# Side-chain swaps in a minibinder against an SMI1/KNR4 family protein

The starting design is a 73-residue minibinder that rests its first two helices, and the loop between them, against an SMI1/KNR4 family protein from Pseudomonadota. All structures and binding effects described here are computed, not measured.

Target sequence: MATEDILVGVDLALKNGCQIDLAGEKSLDLIKKAEITLELKFPPSYKEFLHVFGCGDIAGHEFYGITGSDFTNSGIPDAVWITVRERIDSNLPRQFLIIGEQGNGAYYVLNCECEGAECPVILWWPGLSQADQIKDAEILAQDFGSFFVELIKSSL

Starting binder sequence: MRRKLRYLYRKAEYYNFGSLKGVKAFFKLVRRVLGFDIDRVGFTAREFYNAYARDDPDEAIEALFEILAEELA

Co-folded model of the target and the binder:
């Protein structure tokens, strides 16, 4: 199950001696505030990650999430802040939620069209038109949970 | 290497250098992009935060990039 992948990924990192730097639990009320702020329904596996771990770095990969209750006076790795900022700066499509970055200019995003179901992780490039982004979208994983495990595995 | 520093300099404006978590996240980005950990040039993320970023995040960013430019020179 995609939500169980969150625990699988952390366990895999621990077994391989990877560094883990996670912010810690975030309340369901704060997660709902984030959803309201972005006008999105987050998929269950990402909500599980937020609830249990918040945000942080695992095996050298920064997974954006919730860093605190103030989404406006904030910055990366606050997923809410960067999503709002890139809607303004780069016309990020309204259905996309930024959850990390590749380090070459691209962001990892959740395509939250699925109204609370699991949704794919895709690669998004600031500076391309929305039409070009949607037309040429590269799907990296079927859901956040799979993406989480796969990204951790890639650094082992 | 100069393109990587330019990219990092622009990305810095999206990180909250006023918080230790933001500085830690940015240092991780630097490691991924440059291939080495900043703490090998004299600062951990916590030391850099305490010495520079906590009181003046914008000046801290300028100081960081002066250090990185000199290290890569």

On binder helix 1, Y7 lies against target G103 and G105, K11 pairs with target E101, and E13 pairs with target R85. Binder Y14 sits among target I76, W81, I82 and R85. In the binder's loop, Y15 meets target I76 and N16 meets target S74.

On binder helix 2, K21 and A25 touch target P77, while K24 and K28 form salt bridges with target D21 and D57, respectively. Binder L29, R32 and V33 line the target from E101 to G103.

Each variant is compared with the reference, the best design so far, which at first is the starting design.

## N16D

If I introduce N16D, does predicted binding go down?

Result: No, it holds steady. Like the asparagine, the aspartate in this binder loop touches target S74. It adds contact with target G75 and a backbone hydrogen bond to I76, while binder Y14 and A25 lose some packing. These changes may offset each other, and the swap is not kept.

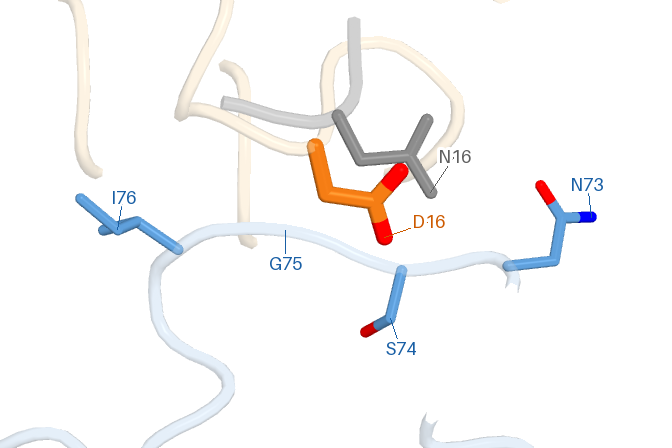
N16D beside target N73, S74, G75 and I76, with the old side chain in gray, the new one in orange and target residues in blue. Each close-up shows one of several predicted models, with close polar atoms joined by dashes; the text goes by what most predictions agree on, which may be fewer bonds.

## K28E

Does K28E improve complementarity with the target?

Result: No, predicted binding worsens. The lysine on helix 2 forms a salt bridge with target D57, whereas glutamate puts a negative charge beside that acid. Repulsion probably outweighs a new hydrogen bond from binder R31 to the backbone of target G60.

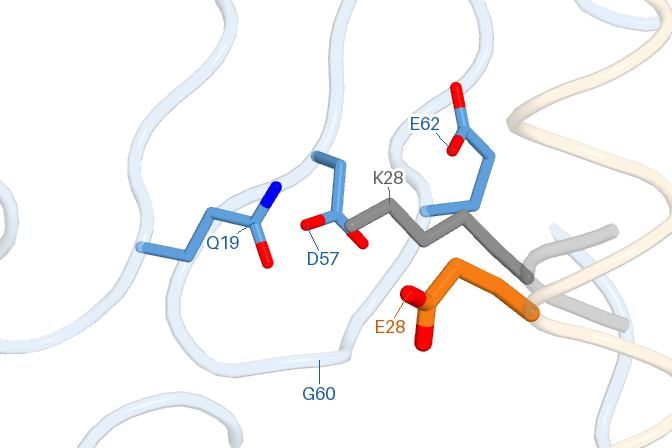
K28E with target Q19, D57, G60 and E62.

## Y15L

With Y15L, would the binder hold the target more firmly?

Result: No, far less firmly, by prediction. The loop tyrosine rests against target I76, and with leucine the binder cannot be placed reliably on the target. The broad aromatic side chain may be needed to seat the loop.

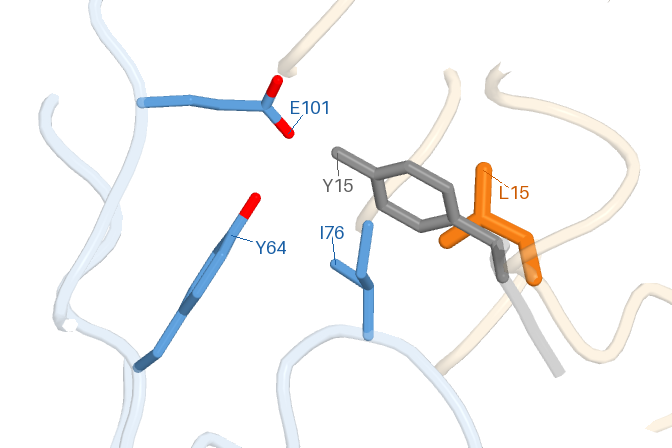
Y15L with target Y64, I76 and E101.

## R31K

How does R31K change affinity for the target?

Result: It is expected to leave affinity about unchanged. Neither residue makes a lasting target contact from this spot on helix 2, and both are positive, which probably explains the tolerance. The reference keeps R31.

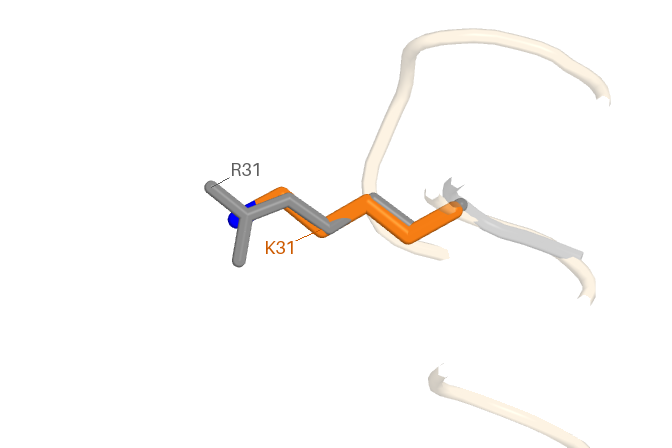
R31K, with no target residue near enough to be drawn.

## A25I

How does the A25I variant stack up against the reference?

Result: Behind it in predicted binding. Isoleucine touches target E62 and P77, as alanine does. Binder Y14 gains a hydrogen bond to target E86, but binder K21 leaves target P77 and binder K24 loses its salt bridge with target D21. The added bulk may keep helix 2 from settling closely.

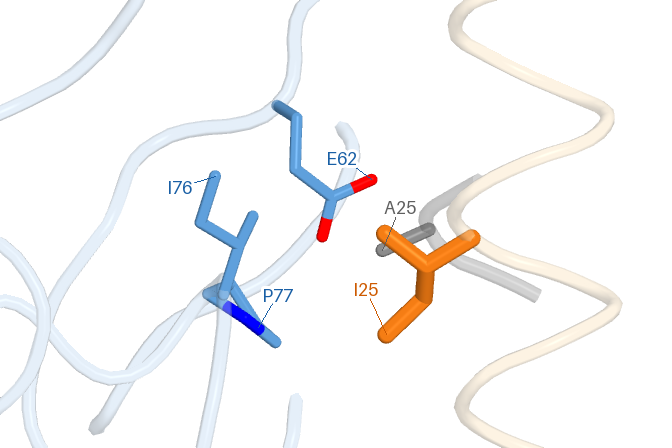
A25I with target E62, I76 and P77.

## G22V

Is G22V a gain, a loss or neutral for binding?

Result: A large predicted loss. This glycine on helix 2 only grazes target I76, yet valine leaves the complex without a dependable arrangement. There may be no room for a branched side chain here, or the binder's fold may rely on glycine.

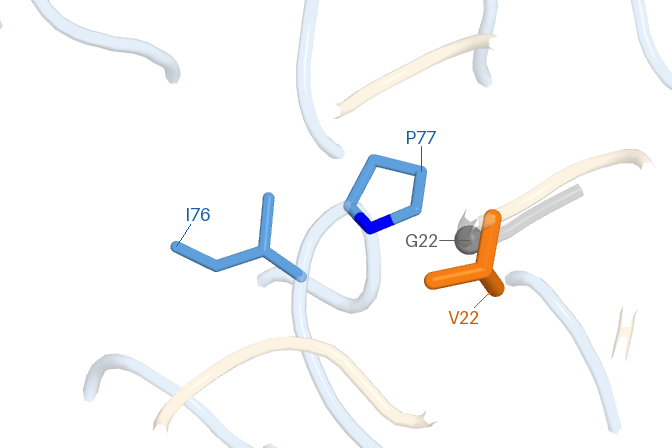
G22V with target I76 and P77.

## R32Y

If I introduce R32Y, does predicted binding go down?

Result: Yes, it drops. From helix 2, arginine hydrogen-bonds to the backbone of target E101 and Q102, while tyrosine bonds to that of G60. Binder Y7 and V33 also come away from target G103, and binder Y14 loses packing against target I76. A new salt bridge from binder K21 to target D21 apparently cannot compensate.

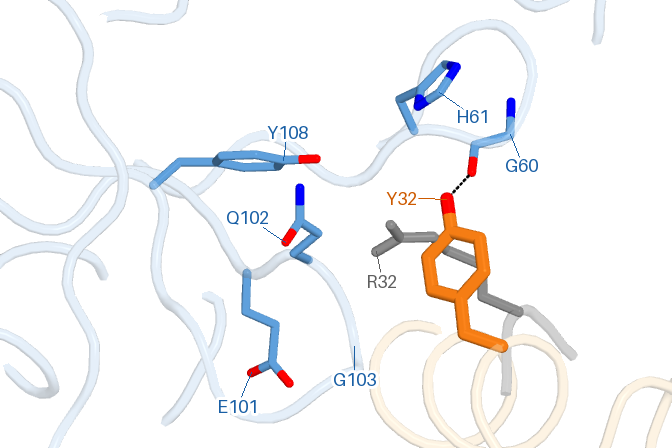
R32Y with target G60, H61, E101, Q102, G103 and Y108.

## A25D

Does A25D improve the fit at the interface?

Result: No, modelled binding worsens sharply. Alanine lies against target E62 and P77, but aspartate yields no trustworthy placement of the binder. Together with A25I, this suggests a tight site, where a negative charge beside target E62 adds a further penalty.

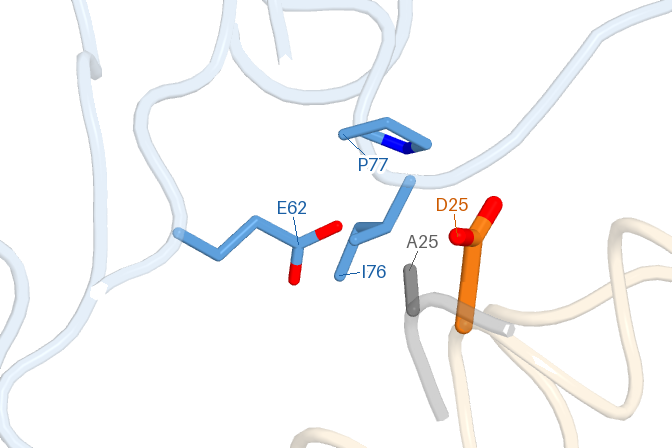
A25D with target E62, I76 and P77.

## Y15M

Would Y15M give the binder a firmer hold?

Result: No, the predicted hold is much weaker. Methionine still touches target I76, and binder K21 loses contact with target P77, which hardly explains so large a drop. As with leucine, a hydrophobic side chain alone seems unable to replace this tyrosine.

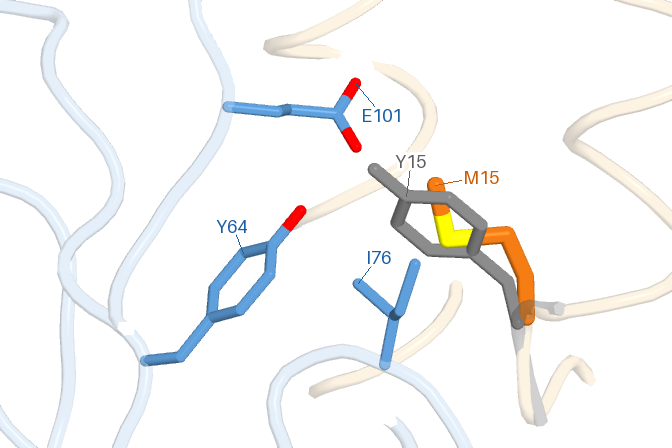
Y15M with target Y64, I76 and E101.

## V33L

How does V33L change affinity?

Result: It lowers the computed affinity. Valine on helix 2 sits against target G103, whereas leucine only brushes it, and binder Y7 loses its contact there too. The compact valine probably fits this target loop better.

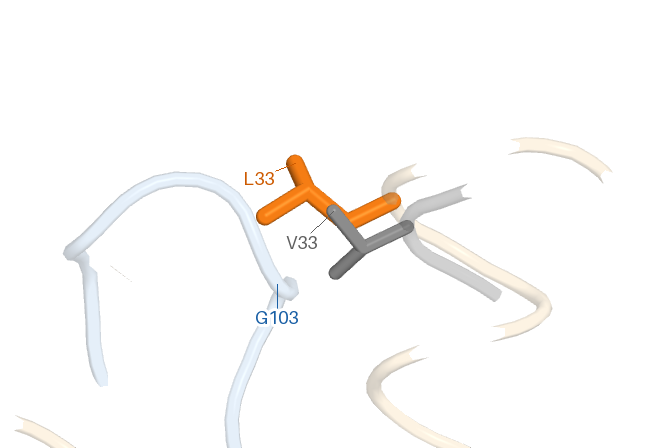
V33L with target G103.

## Y7N

How does the Y7N variant compare with the reference?

Result: It falls behind in predicted binding. Tyrosine on helix 1 covers target G103 and G105, while asparagine makes no persistent contact. Glycines leave the backbone exposed for a flat ring to lie on, and asparagine is probably too short to reach it.

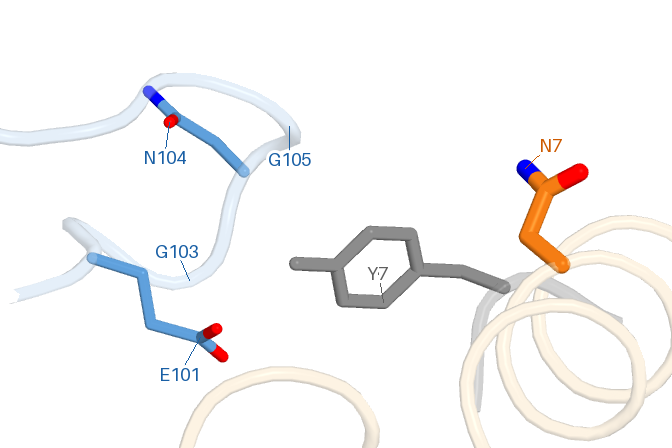
Y7N with target E101, G103, N104 and G105.

## K21R

Does K21R count as a gain, a loss or neutral?

Result: A large gain in predicted binding. Lysine on helix 2 touches target T67 and P77. Arginine keeps P77, trades T67 for target A23, and makes both a salt bridge with target D21 and a hydrogen bond to its backbone.

Arginine's broad guanidinium group can engage several acceptors at once, which probably outweighs the packing lost between binder Y14 and target I76, and between binder A25 and target P77. This variant becomes the reference.

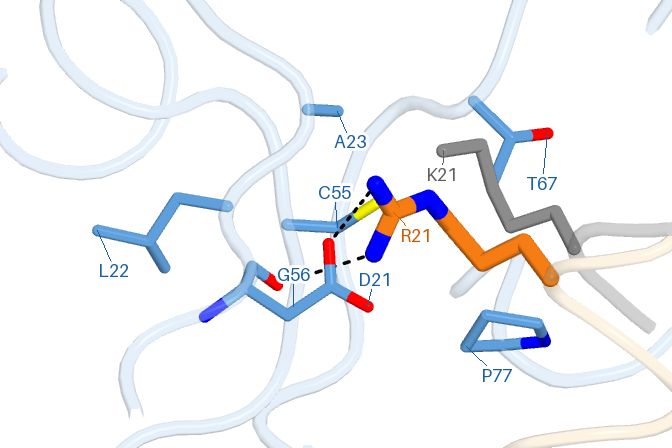
K21R with target D21, A23, T67, P77 and their neighbours.

## N16D alongside R21

If I introduce N16D into the new reference, does predicted binding go down?

Result: No, it stays about level. In this reference, binder N16 already touches target S74 and G75 and shares a backbone hydrogen bond with I76. Aspartate does the same, so its charge seems to add little, and N16 stays.

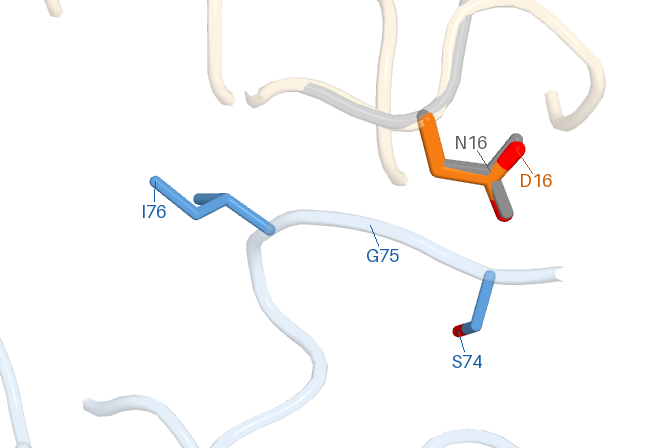
N16D with target S74, G75 and I76.

## K11V

Does K11V make the binder a better match for the target?

Result: No, predicted binding weakens. Lysine reaches from helix 1 to form a salt bridge with target E101 and a hydrogen bond with Y107. The short, nonpolar valine makes neither, which is the likely cause. Binder R32 gains a salt bridge to target E101, but both it and binder Y15 lose hydrogen bonds to that residue.

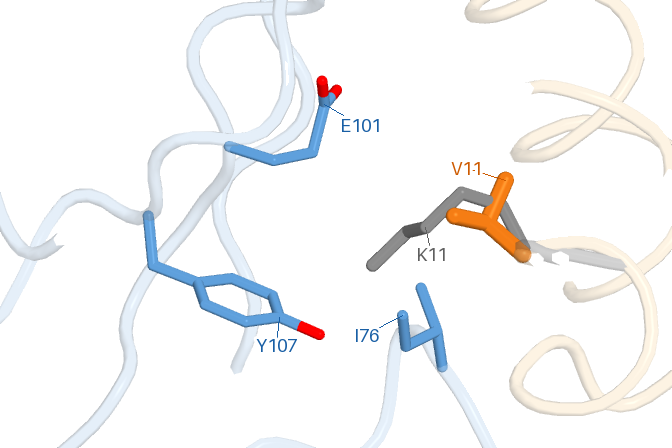
K11V with target I76, E101 and Y107.

## R21E

Would the binder grip more firmly with R21E?

Result: No, it is predicted to grip far less firmly. Glutamate loses the arginine's contacts with target D21, A23 and P77, plausibly because the aspartate repels it. Binder K28 picks up a salt bridge to target D21 and binder Y14 regains packing against target I76, but contacts from binder Y7, Y15 and N16 are lost.

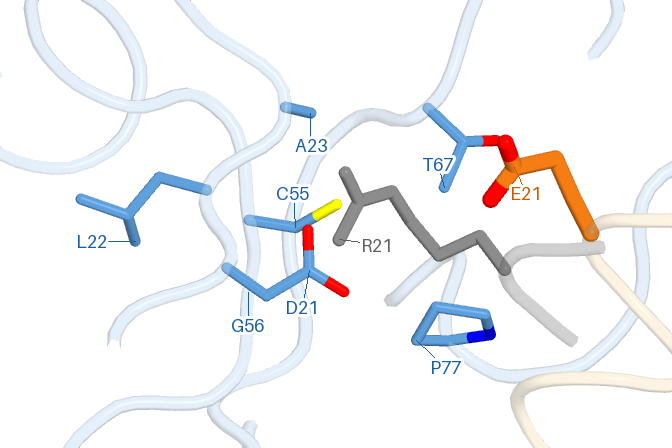
R21E with target D21, A23, T67, P77 and their neighbours.

## Y14L

What does Y14L do to affinity?

Result: Predicted affinity stays about the same. On helix 1, leucine retains the backbone hydrogen bond to target I76 and the packing against W81, I82 and R85. It gives up tyrosine's contact with target E86 and hydrogen bond to D89, which therefore appear dispensable. The reference keeps Y14.

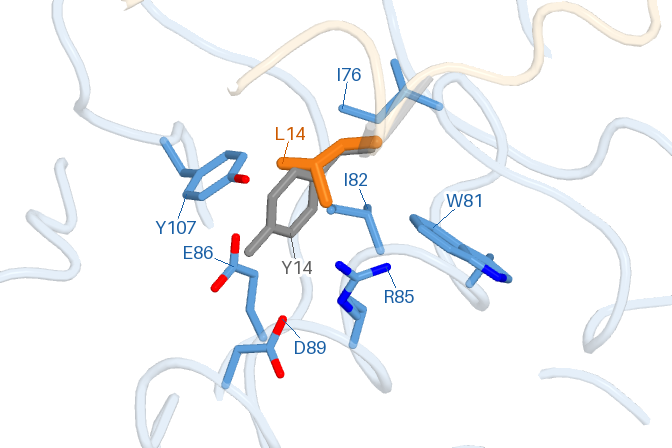
Y14L with target I76, W81, I82, R85, E86, D89 and Y107.

## Y14W

Where does the Y14W variant stand against the reference?

Result: Far behind in modelled binding. Tryptophan touches the same target residues as tyrosine, although it packs against D89 instead of hydrogen-bonding to it, and binder A25 regains target P77. The contacts do not explain the drop, since leucine also lacks that bond. The larger ring may strain the fit.

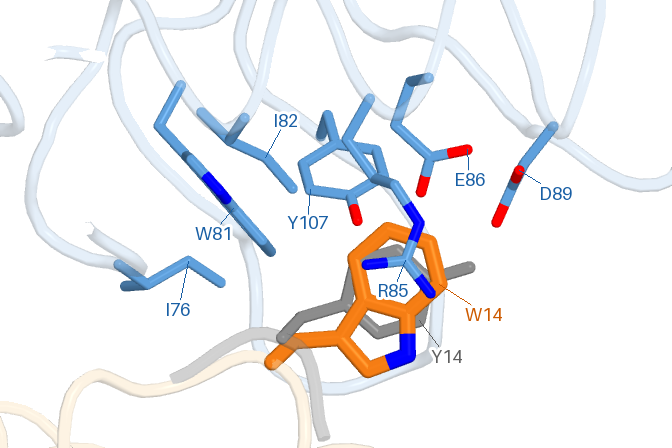
Y14W with target I76, W81, I82, R85, E86, D89 and Y107.

## K28R

Is K28R a gain, a loss or neutral?

Result: A predicted gain. Lysine pairs with target D57, and arginine keeps that salt bridge while also reaching target D21 and E62. Binder A25 settles back against target P77. A broad positive group seems to suit this acidic cluster, consistent with the loss from K28E. The swap is carried forward.

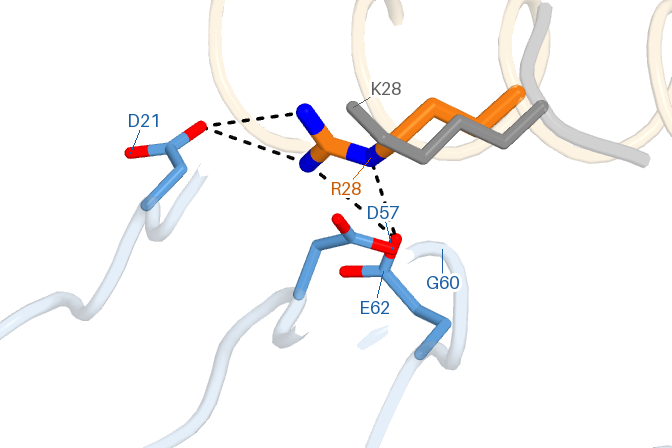
K28R with target D21, D57, G60 and E62.

## K21R/K28R

The best design overall is K21R/K28R. It is predicted to bind far better than the starting design, and its interface is modelled with confidence.

Final binder sequence: MRRKLRYLYRKAEYYNFGSLRGVKAFFRLVRRVLGFDIDRVGFTAREFYNAYARDDPDEAIEALFEILAEELA

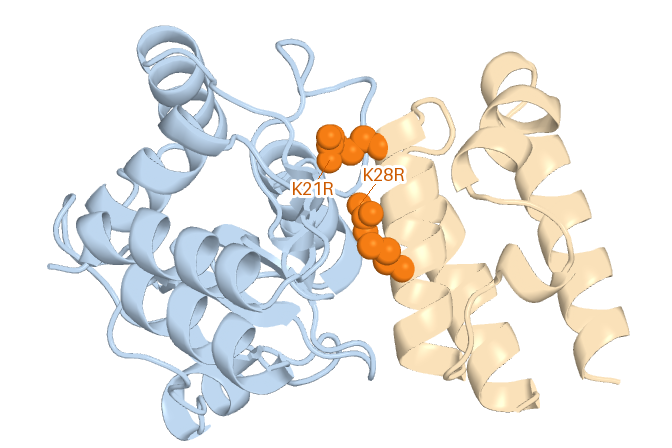
The whole final complex, with the target in pale blue, the binder in pale orange and the K21R/K28R side chains as orange spheres.

## What does this target want from a binder?

The predictions favor arginine at binder positions 21 and 28, facing the acidic patch of target D21, D57 and E62. At both positions arginine does better than lysine, and glutamate does worse. They also favor a long, positive side chain at binder position 11, within reach of target E101.

Near target I76 and P77, the preferred binder residues are a small G22 and A25, with tyrosine at position 15. Around target G103, binder Y7 and V33 fare better than their replacements. So does binder R32, although it has no steady target contact in the final model. Binder position 14 accepts tyrosine or leucine against the target helix, while positions 16 and 31 tolerate the similarly sized swaps tried.

The predictions argue against acids facing the acidic patch, extra bulk at binder positions 22, 25 and 33, tryptophan at 14, and leucine or methionine at 15.